Designing an antibody against a DUF982 protein

The target was a DUF982 domain-containing protein from Rhizobiaceae: MPVDLWDRSVELMIDSQDHFRCVSNTREAFECLSTCWPTKNGKWFAVARKRCMQALEGEGDPAEAEAAFIKAAEEAGILRN

The starting antibody Fv, numbered sequentially along its heavy (H:) and light (L:) chains, was: VH: QVQLVQSGAEVKKPGSSVKVSCKASGGISSNLVISWVRQAPGQGLEWMGWINLYYGNTNYAQKFQGRVIITADESSNTAYMELNSLKSEDTAVYYCAKLILPGASSSSYYNQDDLDIWGQGTMVTVSS VL: DIVLTQTPLSLPVSLGDQASISCRSSQSLSKKFAGDLFHWYLQKPGQSPKLLIYKVSNRASGVPDRFSGSGSGTDFTLKISRVEAEDLGVYFCSQADYDFRPTFGAGTKLELK

This is the structural model for those sequences.
């Protein structure tokens, strides 16, 4: 079973300029998409949710889930550079 | 450690509403999901819904959709559960809880000693 | 809608006995992540429920090794190798869907004969 750990954290700016959340694996990403995403109407939100689910079930690549998650964070305007 | 403290017991008449508060305190992170779970006397546990305390995202059990409103005041770290059109069948202890999530339980971001945290419960009695 | 059926609903024991509690789901939980959403709780009289076993078989912090969880698919089991007085109470199984919406079993009351 592949290790579900991303090469580096994806940092999200959720609330304020000095507050962010670090996401380091597909489980954390799926949790964040499910419980704290600012909007659910984006294309990449839907793609990221699907790819995270597939990876969690062992049917997808965690790297593809990470890539989709980054695009969803950009789409939502919360990706920290 | 995170602690959840709820408002006191309430006695209500049928047809009225109740609003129970749940204040989170301690080492609180920005991603705190609070569930509301009730337990009628001598009965099992019934999940009503959850809210993300800081972002306001909600999810409701189908049974309570349209009757329950879960809100949060992030400035006071407090979640609220309002149940409308009360009936005698709504007599129960109402708990707020931080239930384990798969990512949270394994993350270095969270304290692993507090995988699941429950408030003390609030008895709501609905009687004529 | 996944229904969890616990058996037995009441389990009278003597201290030192081995105890076994079953939880059967109405749908298979054999996918990896679905299994990660299956837990056991213990509620002692007058207390809030407390997490006992998470992700089928992992003991929560402070839970003695006399407790073990197992199972897959539709059938899950909680075992207590030697019941102690502090173990008495009501045991609940739980599962959640991918939106983290839990359901609970009806409970099994572990009580003295």
């Amino acid at each position: 079973m592949p290790v579900d750990l991303w090469d580096r954290s994806v940092e999200l700016m959720i609330d304020s300029q000095d507050h962010f959340r670090c996401v380091s694996n597909t489980r954390e990403a799926f949790e964040c998409l499910s419980t704290c995403w600012p909007t659910k109407n984006g294309k990449w939100f839907a793609v990221a949710r699907k790819r995270c689910m597939q990876a969690l079930e062992g049917e997808g690549d965690p790297a593809e889930a990470e890539a989709a998650f980054i695009k969803a964070a950009e789409e939502a305007g919360i990706l920290r550079n | 450690q995170v602690q959840l403290v709820q408002s006191g017991a309430e006695v209500k008449k049928p047809g009225s509403s109740v609003k129970v508060s749940c204040k989170a305190s301690g080492g609180i992170s920005s991603n705190l999901v609070i569930s509301w779970v009730r337990q009628a006397p001598g009965q099992g546990l019934e999940w009503m819904g959850w809210i993300n305390l800081y972002y306001g995202n909600t999810n409701y059990a189908q049974k309570f959709q349209g009757r329950v409103i879960i809100t949060a005041d992030e400035s006071s770290n407090t979640a609220y559960m309002e149940l409308n059109s009360l009936k005698s069948e709504d007599t129960a202890v109402y708990y707020c809880a931080k239930l384990i999530l798969p990512g949270a339980s394994s993350s270095s971001y969270y304290n692993q000693d507090d995988l699941d945290i429950w408030g003390q419960g609030t008895m709501v009695t609905v009687s004529s | 809608d996944i229904v969890l059926t616990q058996t037995p609903l009441s389990l009278p024991v003597s201290l030192g006995d081995q105890a076994s509690i079953s939880c059967r789901s109405s749908q298979s939980l054999s996918k990896k992540f679905a299994g990660d959403l299956f837990h056991w709780y213990l509620q002692k009289p007058g207390q809030s429920p407390k997490l006992l076993i998470y992700k089928v078989s992992n003991r929560a912090s402070g839970v003695p090794d006399r407790f073990s969880g197992s199972g897959s698919g539709t059938d899950f089991t909680l075992k207590i190798s030697r019941v102690e007085a502090e173990d008495l109470g009501v045991y609940f199984c739980s599962q959640a869907d991918y939106d983290f919406r839990p359901t609970f079993g009806a409970g099994t009351k572990l009580e003295l004969k």

All structures and binding effects described here were computed, not measured.

The first mutant combined H:Ser30Asn with H:Tyr55His, and predicted binding was stronger. H:Asn30 rested against the target's Asp15 (target residues carry no prefix), where serine had made no lasting contact. H:His55 kept tyrosine's packing against Ile14 and Cys36 and added a hydrogen bond to the Ile14 backbone. Either change could have helped, and both were carried forward.

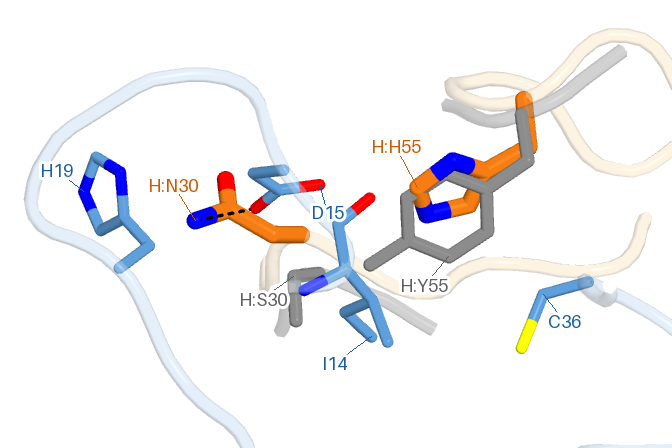
H:Tyr55His and H:Ser30Asn near Ile14, Asp15 and Cys36, with old side chains gray, new ones orange and target residues blue. Dashes in these pictures mark polar contacts in a single prediction; only those that persist from model to model count as bonds in the text.

H:Asn57Ser with H:Gly103Glu made a far poorer predicted binder. H:Asn57 had lain against Thr35 and Cys36 and hydrogen-bonded to the Trp37 backbone, whereas the shorter serine hardly reached the target. H:Glu103 replaced a backbone hydrogen bond to Glu31 with a potentially repulsive pairing of negative charges.

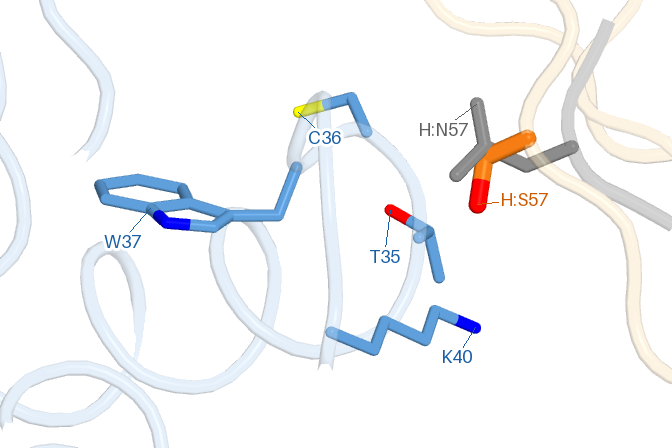
H:Asn57Ser beside Thr35, Cys36 and Trp37.

The calculation strongly disfavored H:Val33Tyr with H:Tyr109Glu. H:Tyr33 kept valine's contact with Thr35 and even added a hydrogen bond, while H:109 had no stable contact in either form. The contacts did not explain the loss.

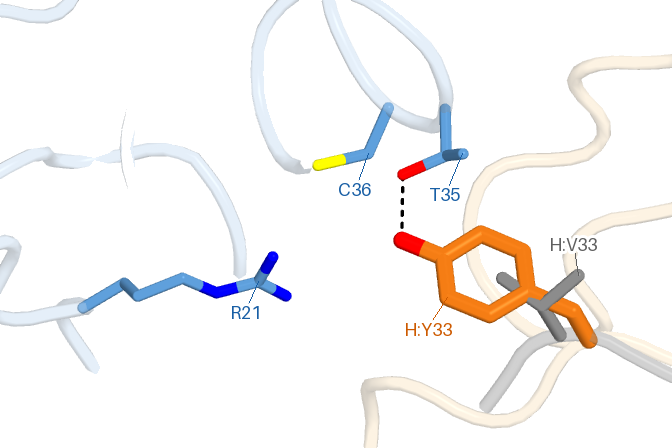
H:Val33Tyr with Arg21, Thr35 and Cys36.

H:Pro102Phe with L:Asp36Glu left predicted affinity about level. Phenylalanine leaned on Arg27, which proline had only grazed. L:Glu36 preserved the salt bridge to that arginine but not the packing, and H:Asn31 lost a hydrogen bond to Arg21. The mutant was not kept.

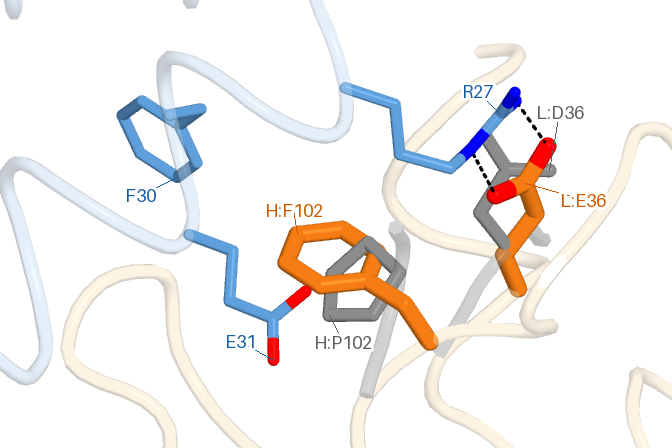
H:Pro102Phe and L:Asp36Glu around Arg27, Phe30 and Glu31.

When L:Asp36Glu was paired with L:Pro102Glu, predicted affinity was higher. L:Glu36 packed and formed a salt bridge with Arg27, as aspartate had, and L:102 made no lasting contact before or after. New hydrogen bonds appeared elsewhere, from H:His55 and the H:Asn30 backbone to Arg21, so the benefit may have been indirect. This became the best design so far.

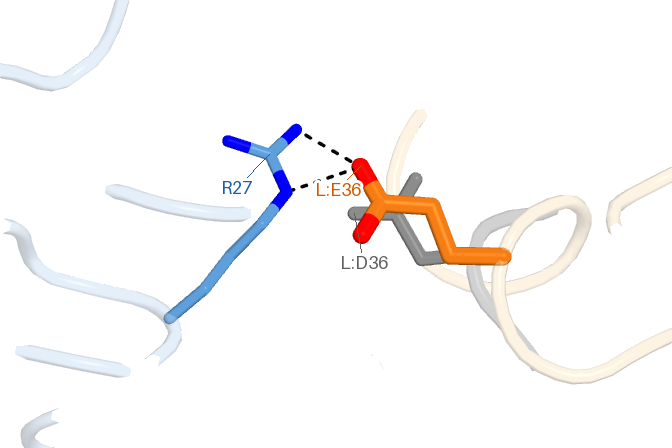
L:Asp36Glu next to Arg27.

Predicted binding weakened with H:His55Phe and H:Leu101Asp. Phenylalanine lay against Met13, Ile14 and Cys36 but could not make the hydrogen bonds that histidine now formed with Asp15 and Arg21. H:Asn30 lost its hold on those residues too. Meanwhile, H:Asp101 put a negative charge beside Glu31, where leucine had packed, so either change could have been costly.

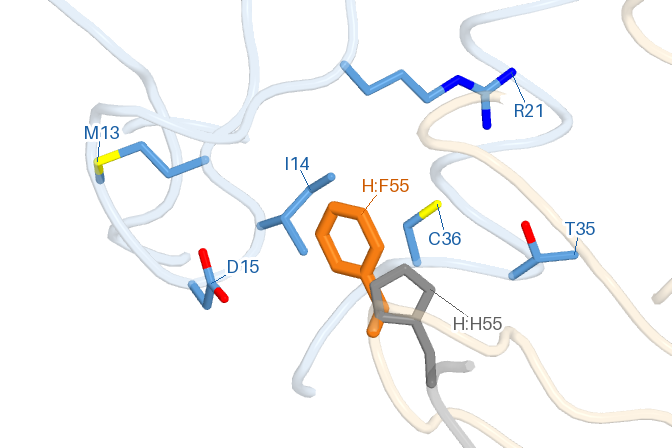
H:His55Phe among Met13, Ile14, Asp15, Arg21 and Cys36.

H:Tyr54Phe with L:Tyr98Ile was neither favored nor disfavored by the calculation. H:54 lost its contact with Asp15. L:Ile98 gave up tyrosine's hydrogen bond to Glu57 but still covered the hydrophobic Phe30 and Met53. A new bond from the L:Lys32 backbone to Glu57 may have compensated.

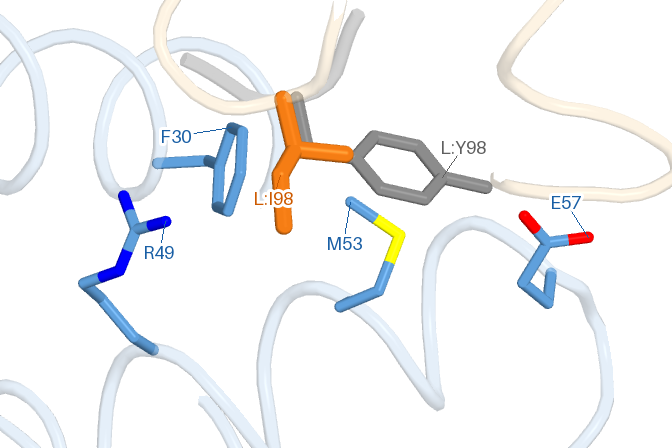
L:Tyr98Ile facing Phe30, Met53 and Glu57.

H:Ser105Gly with L:Tyr98Asn also made little difference to predicted binding. Neither residue at H:105 engaged the target steadily. L:Asn98 retained Met53 but lost Phe30 and Glu57, suggesting that an aromatic ring was not essential there.

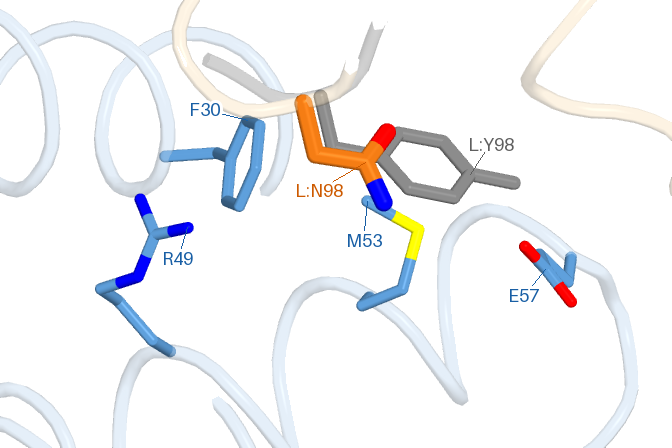
L:Tyr98Asn with Phe30, Met53 and Glu57.

The reversion H:Asn30Ser, together with L:Lys32Tyr, gave a comparable predicted binder. Serine still packed and hydrogen-bonded with Asp15, although the backbone bond to Arg21 disappeared. L:Tyr32 lost lysine's contacts with Met1 and Glu57. In this setting, asparagine at H:30 seemed dispensable.

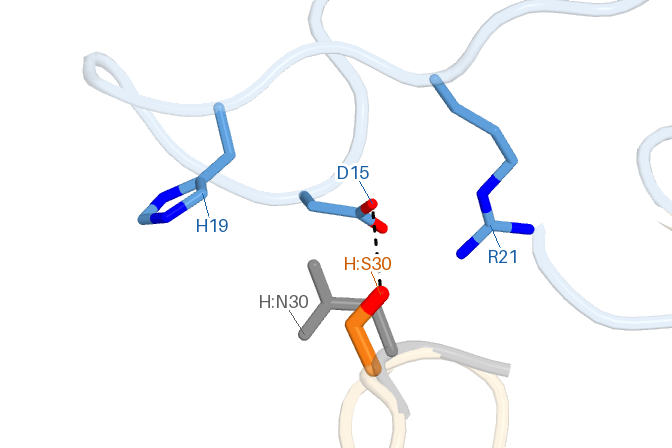
H:Asn30Ser near Asp15, His19 and Arg21.

With H:His55Ser and H:Ser105Leu, predicted affinity hardly moved. H:Ser55 lost histidine's links to Ile14, Asp15 and Arg21, but stayed against Cys36 and hydrogen-bonded to the Thr35 backbone. H:105 still had no regular partner. A new salt bridge from L:Lys31 to Glu59 may have helped offset the losses.

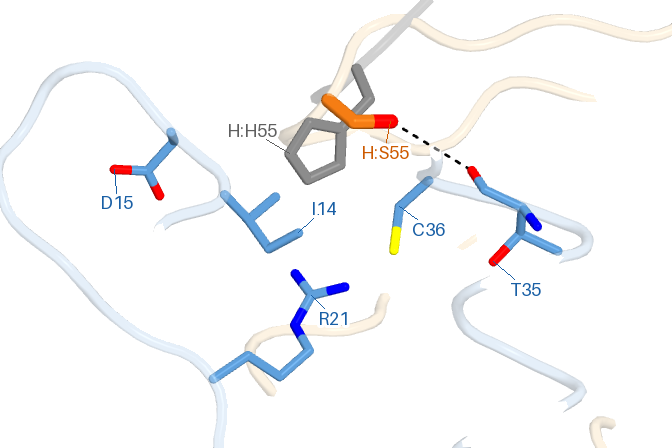
H:His55Ser among Ile14, Asp15, Arg21, Thr35 and Cys36.

Combining H:Tyr54Phe with L:Ser30Gly left predicted binding essentially unchanged. H:54 again let go of Asp15, and glycine removed serine's hydrogen bond and packing with Glu57. The backbones of L:Lys31 and L:Lys32 bonded to Glu57 instead, suggesting that this loop could hold it in several ways. None of these level mutants replaced the best design so far.

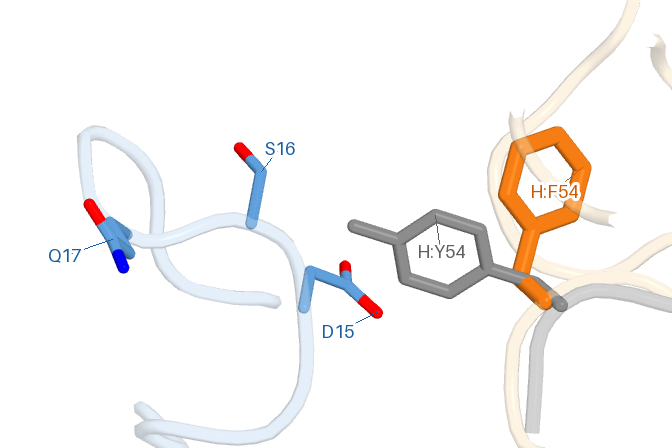
H:Tyr54Phe beside Asp15, Ser16 and Gln17.

Predicted affinity was far lower for H:Leu101Gln with the reversion L:Glu36Asp. The local contacts survived, with H:Gln101 against Glu31 and L:Asp36 paired with Arg27, but H:Asn30 and H:His55 lost their hydrogen bonds to Arg21. That loss, or the cost of burying a polar amide in leucine's place, may have contributed, though the contacts did not explain so large a drop.

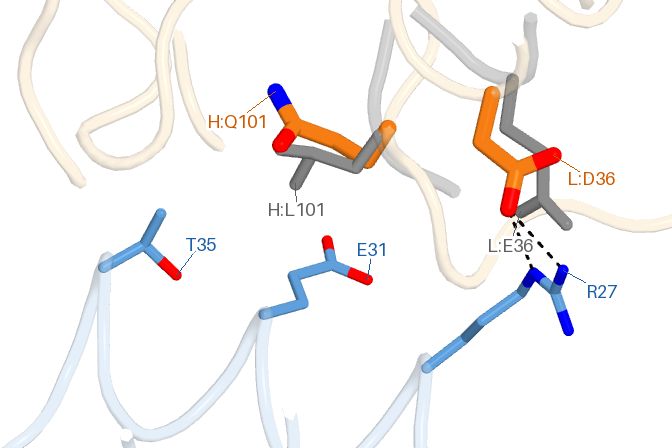
L:Glu36Asp and H:Leu101Gln with Arg27, Glu31 and Thr35.

H:Gly103Ala with L:Leu29Pro produced a better predicted binder. Alanine kept the backbone hydrogen bond to Glu31, and proline made no stable contact where leucine had brushed Glu57. Nearby, Glu57 gained a backbone hydrogen bond from L:Lys32 and packing from L:Phe33, while L:Ser30 and L:Glu36 lost some packing. Both changes restrict backbone motion and might have steadied their loops. They entered the best design so far together.

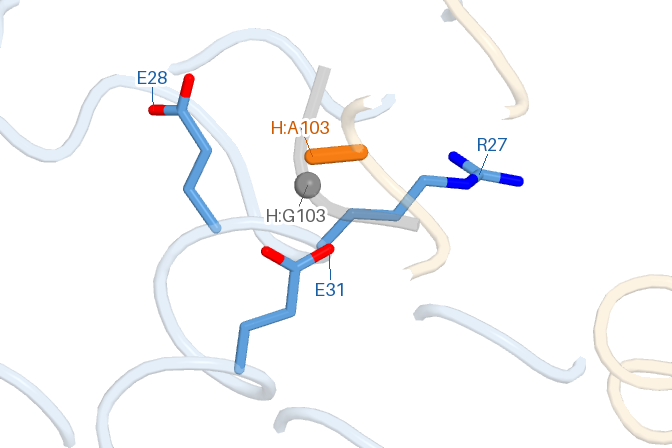
H:Gly103Ala near Arg27, Glu28 and Glu31.

L:Lys32Tyr with L:Tyr98Asp was disfavored by the calculation. L:Tyr32 found Arg27 and Leu56, but both it and L:Phe33 lost their backbone bonds to Glu57. L:Asp98 gave up the hydrogen bond to Glu57 and only skimmed Phe30 and Met53. Since isoleucine and asparagine had been tolerated, a charge may have suited this hydrophobic patch poorly.

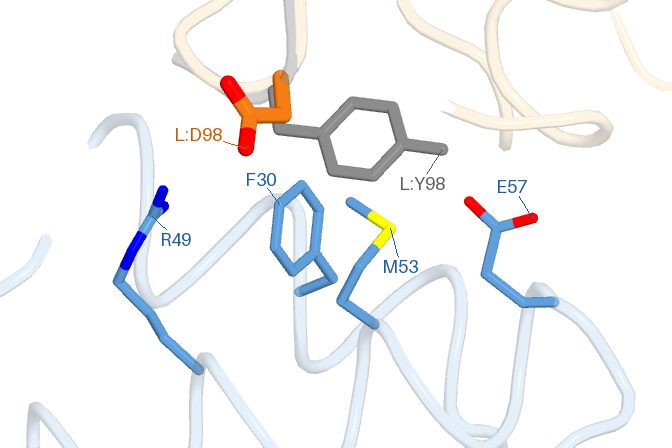
L:Tyr98Asp facing Phe30, Arg49, Met53 and Glu57.

For H:Asn52Glu with L:Lys31Arg, predicted binding was much weaker. H:Asn52 had hydrogen-bonded to the Thr35 backbone, while L:Lys31 had scarcely met Glu57. The mutant could not be placed reliably on the target, so its contacts were unknown. One possible cause was that glutamate cannot donate a hydrogen bond as asparagine does.

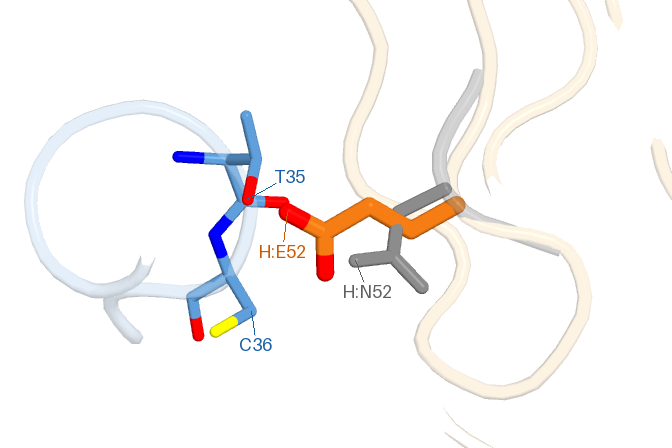
H:Asn52Glu overlaid on the earlier design's pose, beside Thr35 and Cys36.

H:Asn57Leu with H:Leu101Lys lowered predicted affinity. H:Leu57 touched Thr35 and Lys40 but lost Cys36 and, like serine earlier, the bond to the Trp37 backbone. H:Lys101 lay against Glu31 as leucine had, forming no salt bridge despite the opposite charges.

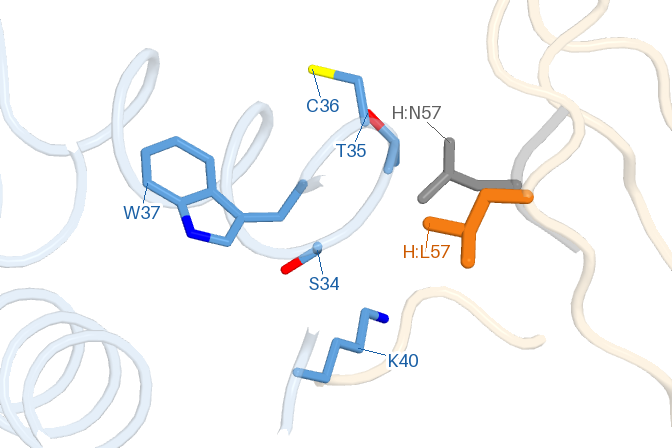
H:Asn57Leu with Thr35, Cys36, Trp37 and Lys40.

H:Tyr54Asp with H:Leu101Phe yielded similar predicted binding and was not kept. H:Asp54 lost the contact with Asp15, while H:Phe101 covered Thr35 as well as Glu31. Unlike the polar replacements at H:101, this hydrophobic one came with no clear penalty, although none was tested alone.

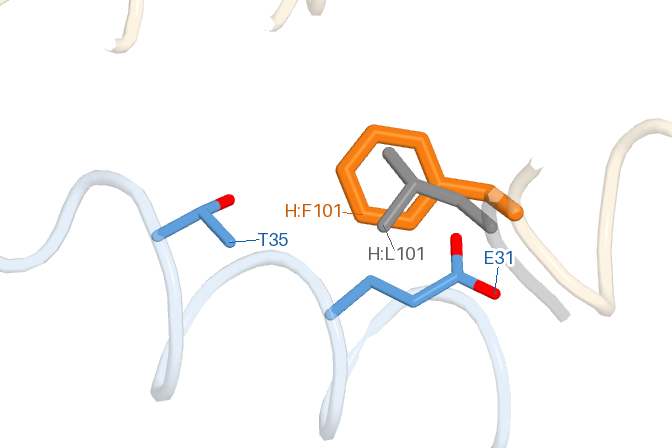
H:Leu101Phe against Glu31 and Thr35.

The best design overall carried H:Ser30Asn, H:Tyr55His, H:Gly103Ala, L:Leu29Pro, L:Asp36Glu and L:Pro102Glu. It was a far better predicted binder than the start, with a confidently modelled interface. Its sequence was: VH: QVQLVQSGAEVKKPGSSVKVSCKASGGISNNLVISWVRQAPGQGLEWMGWINLYHGNTNYAQKFQGRVIITADESSNTAYMELNSLKSEDTAVYYCAKLILPAASSSSYYNQDDLDIWGQGTMVTVSS VL: DIVLTQTPLSLPVSLGDQASISCRSSQSPSKKFAGELFHWYLQKPGQSPKLLIYKVSNRASGVPDRFSGSGSGTDFTLKISRVEAEDLGVYFCSQADYDFRETFGAGTKLELK

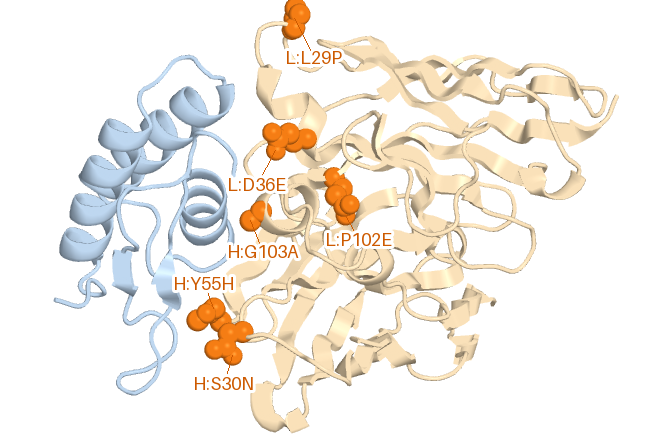
The final complex, with the target pale blue, the binder pale orange and side chains that differ from the start as orange spheres.

Because changes came in pairs, the preferences of single positions remained inferences. Around Thr35 to Trp37, the predictions favored asparagines at H:52 and H:57 bonding to the target backbone, with H:Val33 and H:Trp50 packed against Thr35. Near Asp15 and Arg21, they favored hydrogen-bonding side chains, H:Asn30 and H:His55, with serine tolerated at either. Glu31 was best met by a hydrophobic H:101 and the backbone of a small H:103. On the light chain, acidic L:36 and L:99 paired with Arg27 and Arg49, L:Phe33, L:Phe100 and the more tolerant L:Tyr98 covered Phe30, and the backbone of L:32 and L:33 held Glu57.

The calculations argued against acids beside Glu31 or at L:98, polar residues at H:101, a bulky tyrosine at H:33, and replacing the asparagine at H:52 or H:57.